The starting design was a nanobody of 116 residues, modelled against the autotransporter outer membrane beta-barrel domain-containing protein from Escherichia. Structures and binding effects alike were computed with a model, not measured, so every outcome below is a prediction.

The target sequence was: NDSLGTGTVNTAGTLILGNAGAPVMLASSQVNITENGTLSGYGGVAGNVTNSGTLDLRADAPGNVLTVGGNYTGNNGTLLMNTVLGDDSSVTDKLVIKGDASGQTRVAVTNAGGTGAQTLNGIELIHVDGNADSAEFVQAGRIAAGAYDYRLGRGQGSNSGNWYLTSGKNTPDPEPTPTPDPGSKPEPAPGAYDNDLRPQA

The nanobody began as: EVKLVESGGGLVQPGGSLRLSCAASGSISSLLFIGWYRQTPGKQRDLVADISNNGSTLYGDSVKGRFTISRDNTKNTVYLQMNSLKPEDTAVYYCYGRKTSDVEYWGQGTQVTVSS

Predicted structure:
Amino acid sequence: NDSLGTGTVNTAGTLILGNAGAPVMLASSQVNITENGTLSGYGGVAGNVTNSGTLDLRADAPGNVLTVGGNYTGNNGTLLMNTVLGDDSSVTDKLVIKGDASGQTRVAVTNAGGTGAQTLNGIELIHVDGNADSAEFVQAGRIAAGAYDYRLGRGQGSNSGNWYLTSGKNTPDPEPTPTPDPGSKPEPAPGAYDNDLRPQA
Amino acid sequence: EVKLVESGGGLVQPGGSLRLSCAASGSISSLLFIGWYRQTPGKQRDLVADISNNGSTLYGDSVKGRFTISRDNTKNTVYLQMNSLKPEDTAVYYCYGRKTSDVEYWGQGTQVTVSS
């Protein structure tokens, strides 16, 4: 189906929606971000999005909210976001999914000049109105500002279908070992962290 | 379980090149992304480069333009080509893979020293 507003759009390059003063809701029922494609800009997609490439929310300034009116499916694509890293009230790019979320998405967050602070409930990056039980939004790289590291994770309780950045004080990673044990993964220092640098919630 | 083993580290003069390899005992196609971090003593590990299973790459700012990450799924191996090396690149380089939000793998590390 290739008709405008009801068809499938496959991005072969960069598709940019609107601009800061004139956001655009693309009327397509399905947008496939292909492996070499990028969807960016302001507004959103009325229908579904399948992300096999790059969904780039970074815009002229942090705080861009991009809306998927239908379902979001991560097909090993990447989500790029800017956040002014601070406490719960930090300005951040945000992905809003009105339907269900599924699949796996690599998420890279760039600090847009934040100085770091302790969060309480976290900075919401991804909001899913529907069911998100089968979705994974997986942090790429270290997210840090000042004395704080941030970890991307699901919320608690009624917010467990949404994703947040939560902060903790920086802790040094374990020192490199002088006698490597081939085939073993490095163990973190006892008590330093469980599987990430974030504090226990 | 995926086990990651690095090789290719060593001593190199400034301006020189090295190629690091990361051989995996499990399929690297099962990982959402795989790549390299580096660490100097007393500091946190910083991202050098990673590559997703669909080929998308991310680089740390200090290495962009000088380092190139690539993968060979038939050899189950990820490579880091490091060109125009500087003394500041001296570190232990770790191969790193992420399967899910809660499952990650680290190699043992390989030392890279850039010194005359």

Residues are numbered sequentially along each chain, so nanobody positions may differ from standard antibody schemes. In the starting pose, the nanobody lay across several target strands and the loops beside them. From its first CDR, L32 packed on target residues N76, Q104 and V138, while F33 packed on R106, V138, Q139 and A140. In the second CDR, D50 formed a salt bridge with target R106, S56 hydrogen-bonded to the same arginine through both its backbone and its side chain, and L58 packed against it. N53 and N54 reached the loops around N76 and E35. The third CDR ran beside target residues Q104, E136 and V138. The framework also took part: Q44 hydrogen-bonded to R142, D149 and the backbone of T171, D46 formed a salt bridge with R142, and the backbones of G42 and R45 hydrogen-bonded to E175 and D173.

The first mutant carried the substitution N to T at position 53, in the second CDR, and was a better predicted binder than the starting design. N53 had packed on target N76, whereas T53 made only slight contact with it. The pose shifted, bringing nanobody Q44 against D173 and L58 against A108, while V92 lost its packing on P176. Since the new side chain itself touched less, the gain may have come from this resettling. The mutant became the parent sequence.

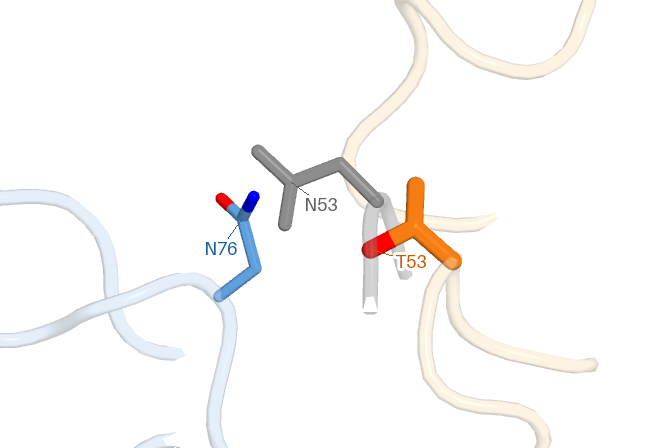
N to T at position 53, with the old side chain in gray, the new one in orange and target residue N76 in blue. In every panel, a dashed line is a polar contact in that particular model; the text follows the consensus of the predictions, so the two can differ.

The next mutant replaced F with Y at position 33, in the first CDR, and its predicted binding was far weaker. F33 had packed on target residues R106, V138 and A140. With Y33 the model found no placement it could trust, so there were no new contacts to interpret. The added hydroxyl probably sat poorly where a purely nonpolar ring had been. The parent sequence was retained.

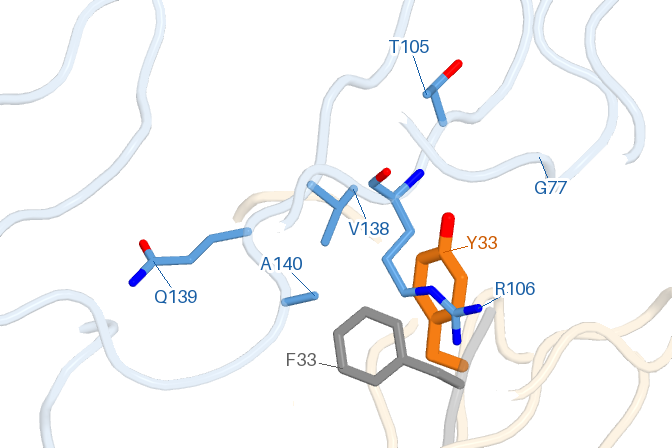
F to Y at position 33, shown with target residues G77, T105, R106, V138, Q139 and A140.

A mutant with D changed to M at position 50, in the second CDR, was expected to hurt binding severely. D50 had formed a salt bridge with target R106; the M50 variant gave no dependable pose. Methionine has no charge to pair with the arginine, which is the likeliest reason for the loss. The parent sequence stood.

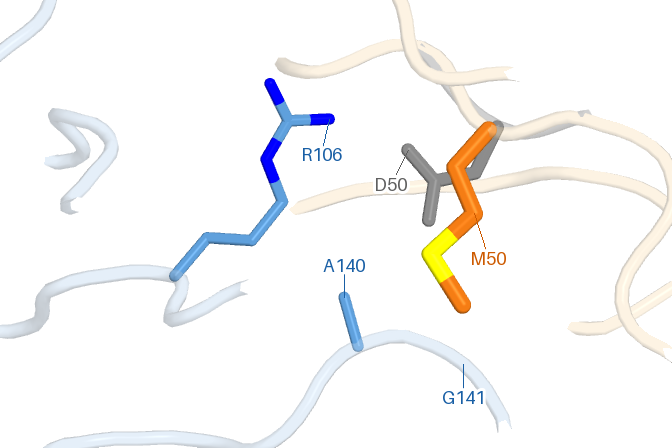
D to M at position 50, laid onto the earlier design's pose, with target residues R106, A140 and G141.

The substitution S to M at position 101, in the third CDR, gave a much poorer predicted binder. The backbone hydrogen bond from position 101 to target E136 survived, and M101 added packing on E136 and V138. The pose also shifted, and T53 gained a hydrogen bond to N76. These contacts do not explain the result, although a greasy side chain beside a charged glutamate may have been a poor match. The parent sequence was unchanged.

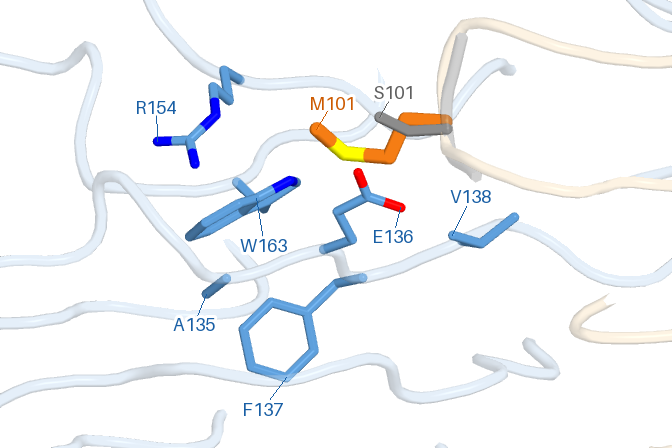
S to M at position 101, shown with target residues A135, E136, F137, V138, R154 and W163.

At position 100, also in the third CDR, T was replaced by S, and predicted affinity rose. T100 had lain at the edge of target residues Q104, E136 and V138, touching them only lightly, and S100 did the same. Nothing in the contacts accounts for the improvement. This mutant, which kept T53, became the new parent sequence.

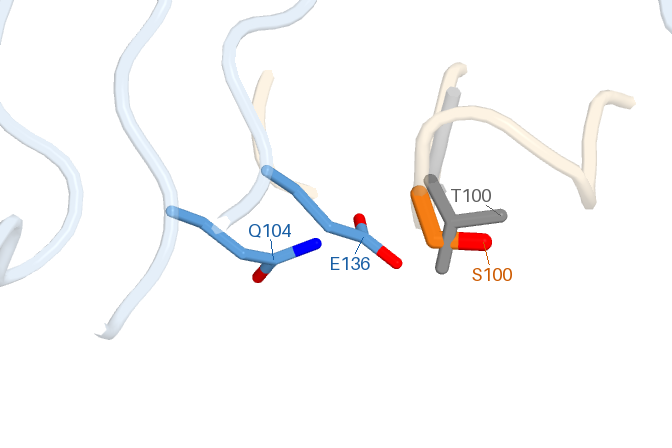
T to S at position 100, shown with target residues Q104 and E136.

The following mutant combined two substitutions, S to Q at position 56 in the second CDR and E to D at position 104 in the third, and its predicted binding was stronger than the parent's. S56 had hydrogen-bonded to target R106 through both backbone and side chain. Q56 kept the backbone bond, while its side chain hydrogen-bonded to T78 and to the backbones of E35 and S52, and packed on G53. E104 had only grazed P186, and D104 had no lasting contact. As the pose shifted, nanobody S52 packed on R106, T53 packed on N76, and the N54 side chain bonded to the backbone of N75. In exchange, F33 left V138, Q44 lost its bond to D149, and D46 lost its salt bridge with R142. The longer amide at position 56 may have helped by reaching more partners, but the two changes were not tested apart. The double mutant was carried forward as the parent sequence.

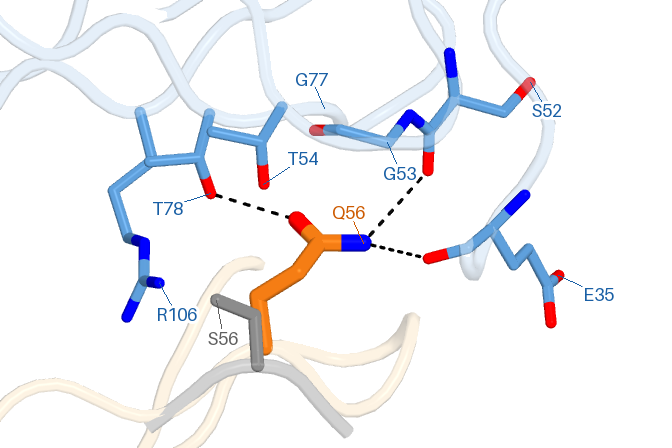
S to Q at position 56, shown with target residues E35, S52, G53, T54, G77, T78 and R106.

Another double mutant changed L to H at position 32 and S to Y at position 101, and predicted affinity fell sharply. In the parent, L32 packed on target residues N76, Q104, R106 and V138, while S101 lightly touched E136, F137 and V138. The model could not place the variant reliably. Polar histidine is a weak stand-in for leucine in such packing, but the share of each substitution is unknown. The parent sequence remained in place.

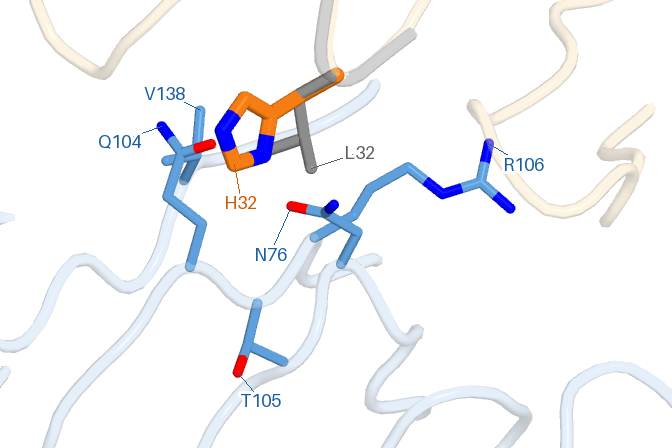
L to H at position 32, laid onto the earlier design's pose, with target residues N76, Q104, T105, R106 and V138.

Position 56 was then changed from Q to Y, and the mutant was a far poorer predicted binder. Y56 packed on target residues T54 and L80 and kept the backbone hydrogen bond to R106, but the side-chain hydrogen bonds of Q56 to T78, E35 and S52 were gone. Elsewhere, Q44 regained D149, D46 regained its salt bridge with R142, and the S101 backbone bonded to E136, while T53 lost its packing on N76. The ring's packing presumably did not repay the lost hydrogen bonds. The parent sequence was kept.

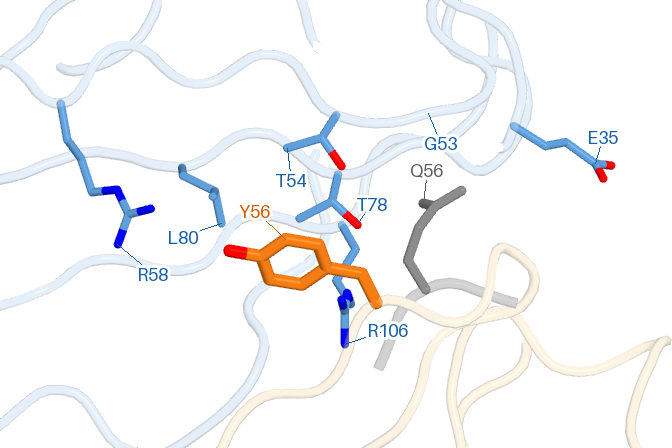
Q to Y at position 56, shown with target residues E35, G53, T54, R58, T78, L80 and R106.

The next mutant paired F to E at position 33 with K to W at position 99, in the third CDR, and is expected to hurt binding badly. F33 had packed on target residues R106 and A140; E33 still packed on R106 and formed a salt bridge with it. The backbone of K99 had hydrogen-bonded to Q104, but W99 held no stable contact. Q44 regained D149 and D46 regained R142, while the G42 backbone lost E175. The new salt bridge evidently did not offset the other losses, though the two substitutions cannot be separated. The parent sequence was not replaced.

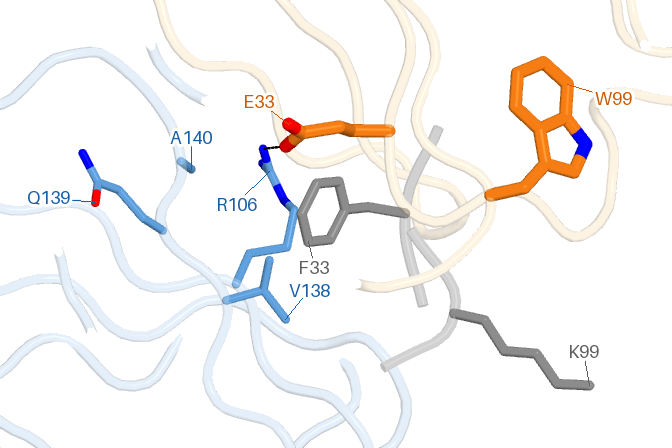
F to E at position 33 and K to W at position 99, shown with target residues R106, V138, Q139 and A140.

With L replaced by A at position 32, predicted binding was greatly reduced. Where L32 had packed on four target residues, A32 only brushed N76 and Q104. The pose shifted: K3 formed a salt bridge with D181, Q44 bonded to D149 and R45 packed on P176, but G42 lost E175, S52 lost R106 and T53 lost N76. Alanine was probably too small to fill the space leucine had occupied. The parent sequence was unaltered.

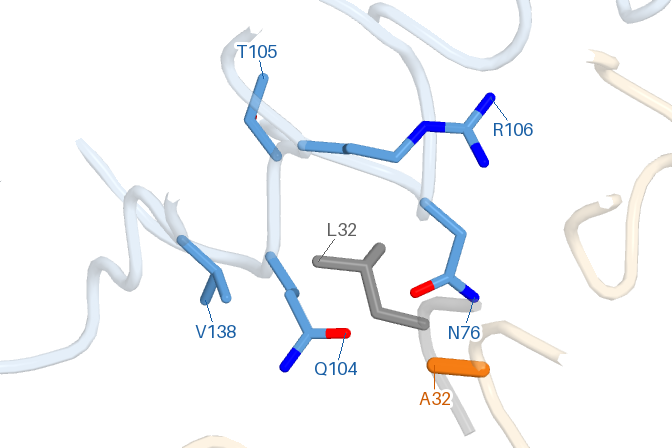
L to A at position 32, shown with target residues N76, Q104, T105, R106 and V138.

A mutant carrying D to N at position 50 and S to A at position 52, both in the second CDR, had far weaker predicted binding. D50 had formed the salt bridge with target R106, and S52 had packed on the same residue. No trustworthy pose emerged for the pair. Asparagine resembles aspartate in size but lacks its charge, so the lost salt bridge is a plausible cause, although S52A may have contributed. The parent sequence was held.

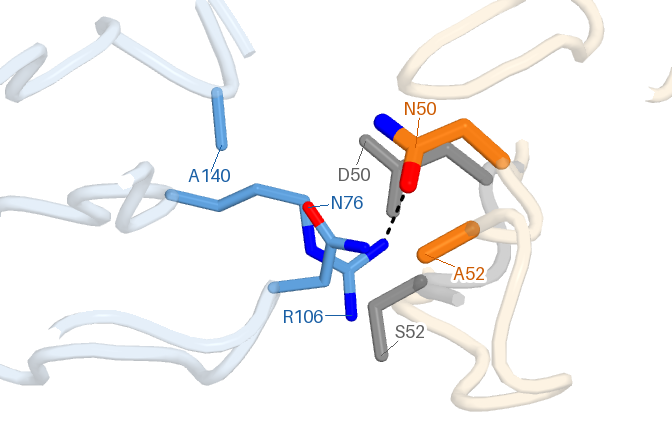
D to N at position 50 and S to A at position 52, shown with target residues N76, R106 and A140.

Two substitutions, L to N at position 32 and L to I at position 58 in the second CDR, were then made together, and predicted affinity dropped steeply. N32 exchanged the broad packing of L32 for a hydrogen bond to target Q104. I58 still packed on R106 but no longer on A108. T53 now hydrogen-bonded to N76 instead of packing on it, while F33 lost A140 and S52 lost R106. Less nonpolar packing probably weakened the interface, with the share of each change unresolved. The parent sequence stayed.

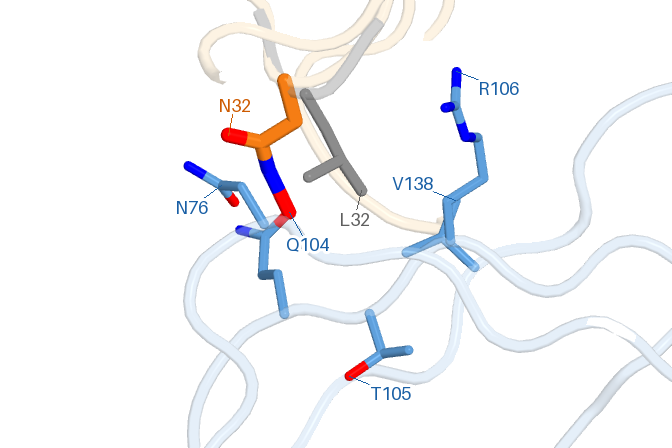
L to N at position 32, shown with target residues N76, Q104, T105, R106 and V138.

When S was changed to Q at position 101, predicted binding was essentially unchanged. S101 had touched target residues E136, F137 and V138 only lightly. Q101 packed on E136, bonded to it through its backbone, and reached the backbones of Q139 and L152 with its side chain. The extra hydrogen bonds may simply have replaced ones to water. The mutant was not carried forward.

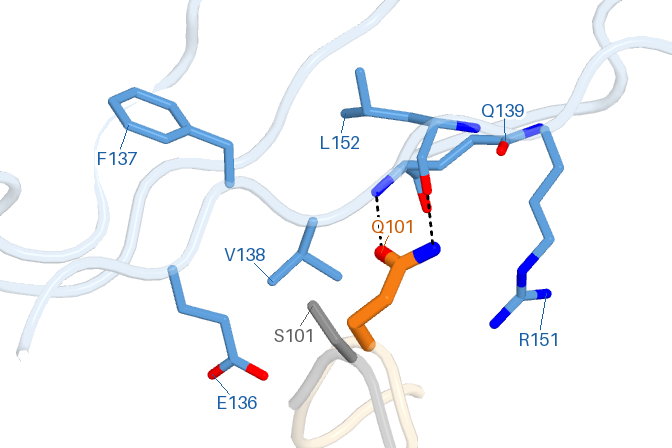
S to Q at position 101, shown with target residues E136, F137, V138, Q139, R151 and L152.

Substituting R for Q at position 56 produced a much poorer predicted binder. R56 hydrogen-bonded to target T54 and the backbone of E35, and kept its own backbone bond to R106, but lost Q56's contacts with S52, G53 and T78. G42 also lost E175, and S52 lost R106. A second positive charge near target R106 was probably unfavorable. The parent sequence was again retained.

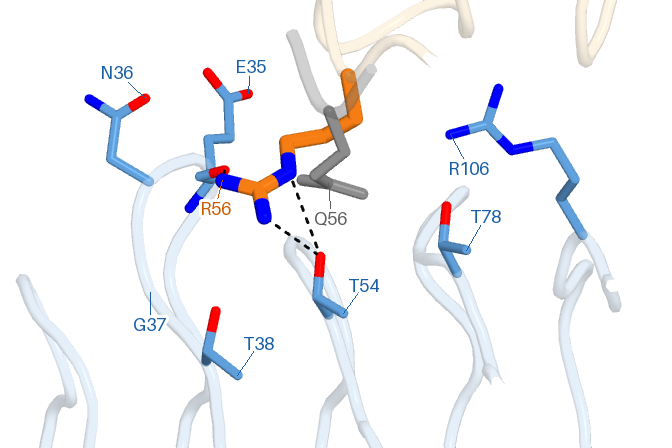
Q to R at position 56, shown with target residues E35, N36, G37, T38, T54, T78 and R106.

With D in place of Q at position 56, predicted binding was again far weaker. Only the backbone hydrogen bond to target R106 remained; every side-chain contact of Q56 disappeared, and G42 lost E175 as the pose moved. The shorter aspartate probably could not reach glutamine's partners. The parent sequence did not change.

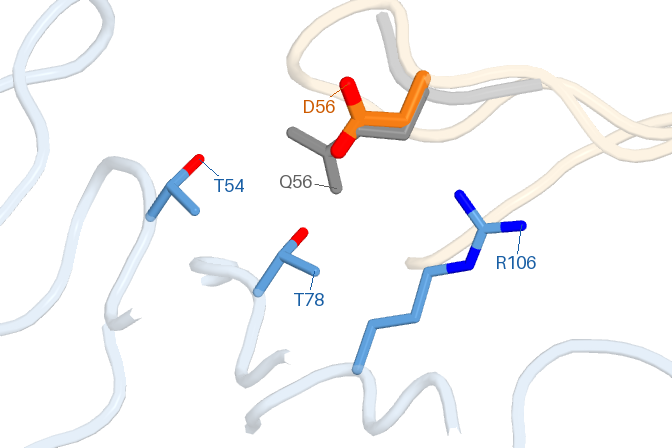
Q to D at position 56, with the old nanobody laid onto the new pose and target residues T54, T78 and R106.

Changing L to R at position 58 was likewise expected to hurt binding severely. L58 had packed on target residues R106 and A108, and the R58 variant yielded no convincing pose. Placing one arginine against another would be expected to cause repulsion. The parent sequence was left as it stood.

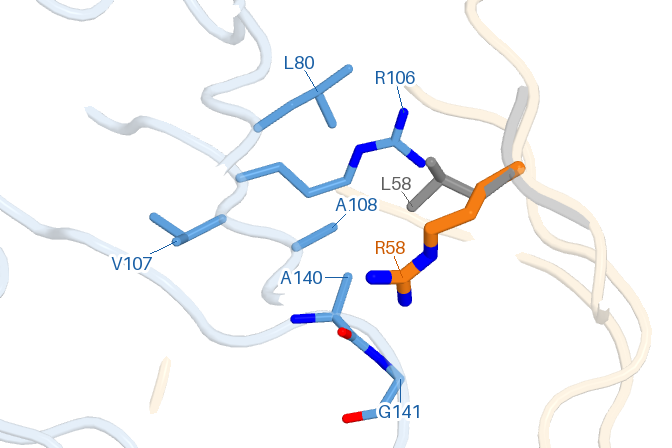
L to R at position 58, laid onto the earlier design's pose, with target residues L80, R106, V107, A108, A140 and G141.

The best design overall was therefore the parent sequence carrying T53, Q56, S100 and D104, a far better predicted binder than the starting nanobody: EVKLVESGGGLVQPGGSLRLSCAASGSISSLLFIGWYRQTPGKQRDLVADISTNGQTLYGDSVKGRFTISRDNTKNTVYLQMNSLKPEDTAVYYCYGRKSSDVDYWGQGTQVTVSS

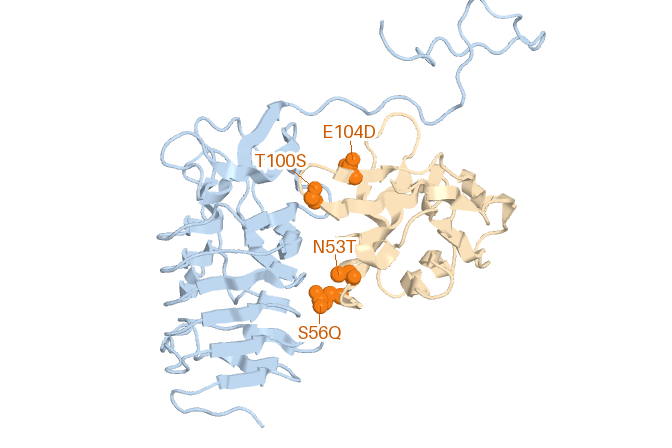
The whole final complex, with the target in pale blue, the nanobody in pale orange and the side chains that differ from the start as orange spheres.

Taken together, the predictions favor a nanobody built around target R106 and its neighbors. Position 50 needs a negative charge to pair with that arginine: methionine failed alone, and asparagine failed alongside a second change. Position 32 favors leucine, whose packing alanine could not replace; histidine and asparagine also did poorly, though only in pairs. Position 33 favors phenylalanine over tyrosine, and probably over glutamate, which was tested only with K99W. Position 58 favors leucine and should not carry a positive charge, while isoleucine remains unresolved. At position 56, glutamine's polar reach was preferred to tyrosine, arginine or aspartate, although its advantage over serine was seen only together with E104D. Position 101 accepts small or polar residues such as serine and glutamine but not methionine, and tyrosine there was never tested alone. Threonine at position 53 and serine at position 100 are favored for reasons the contacts leave largely open. The framework contacts of Q44, R45 and G42 recur in the final pose, but no substitution tested them directly. What the predictions advise against is losing the charge at position 50, shrinking the nonpolar side chain at position 32, and adding positive charge close to target R106.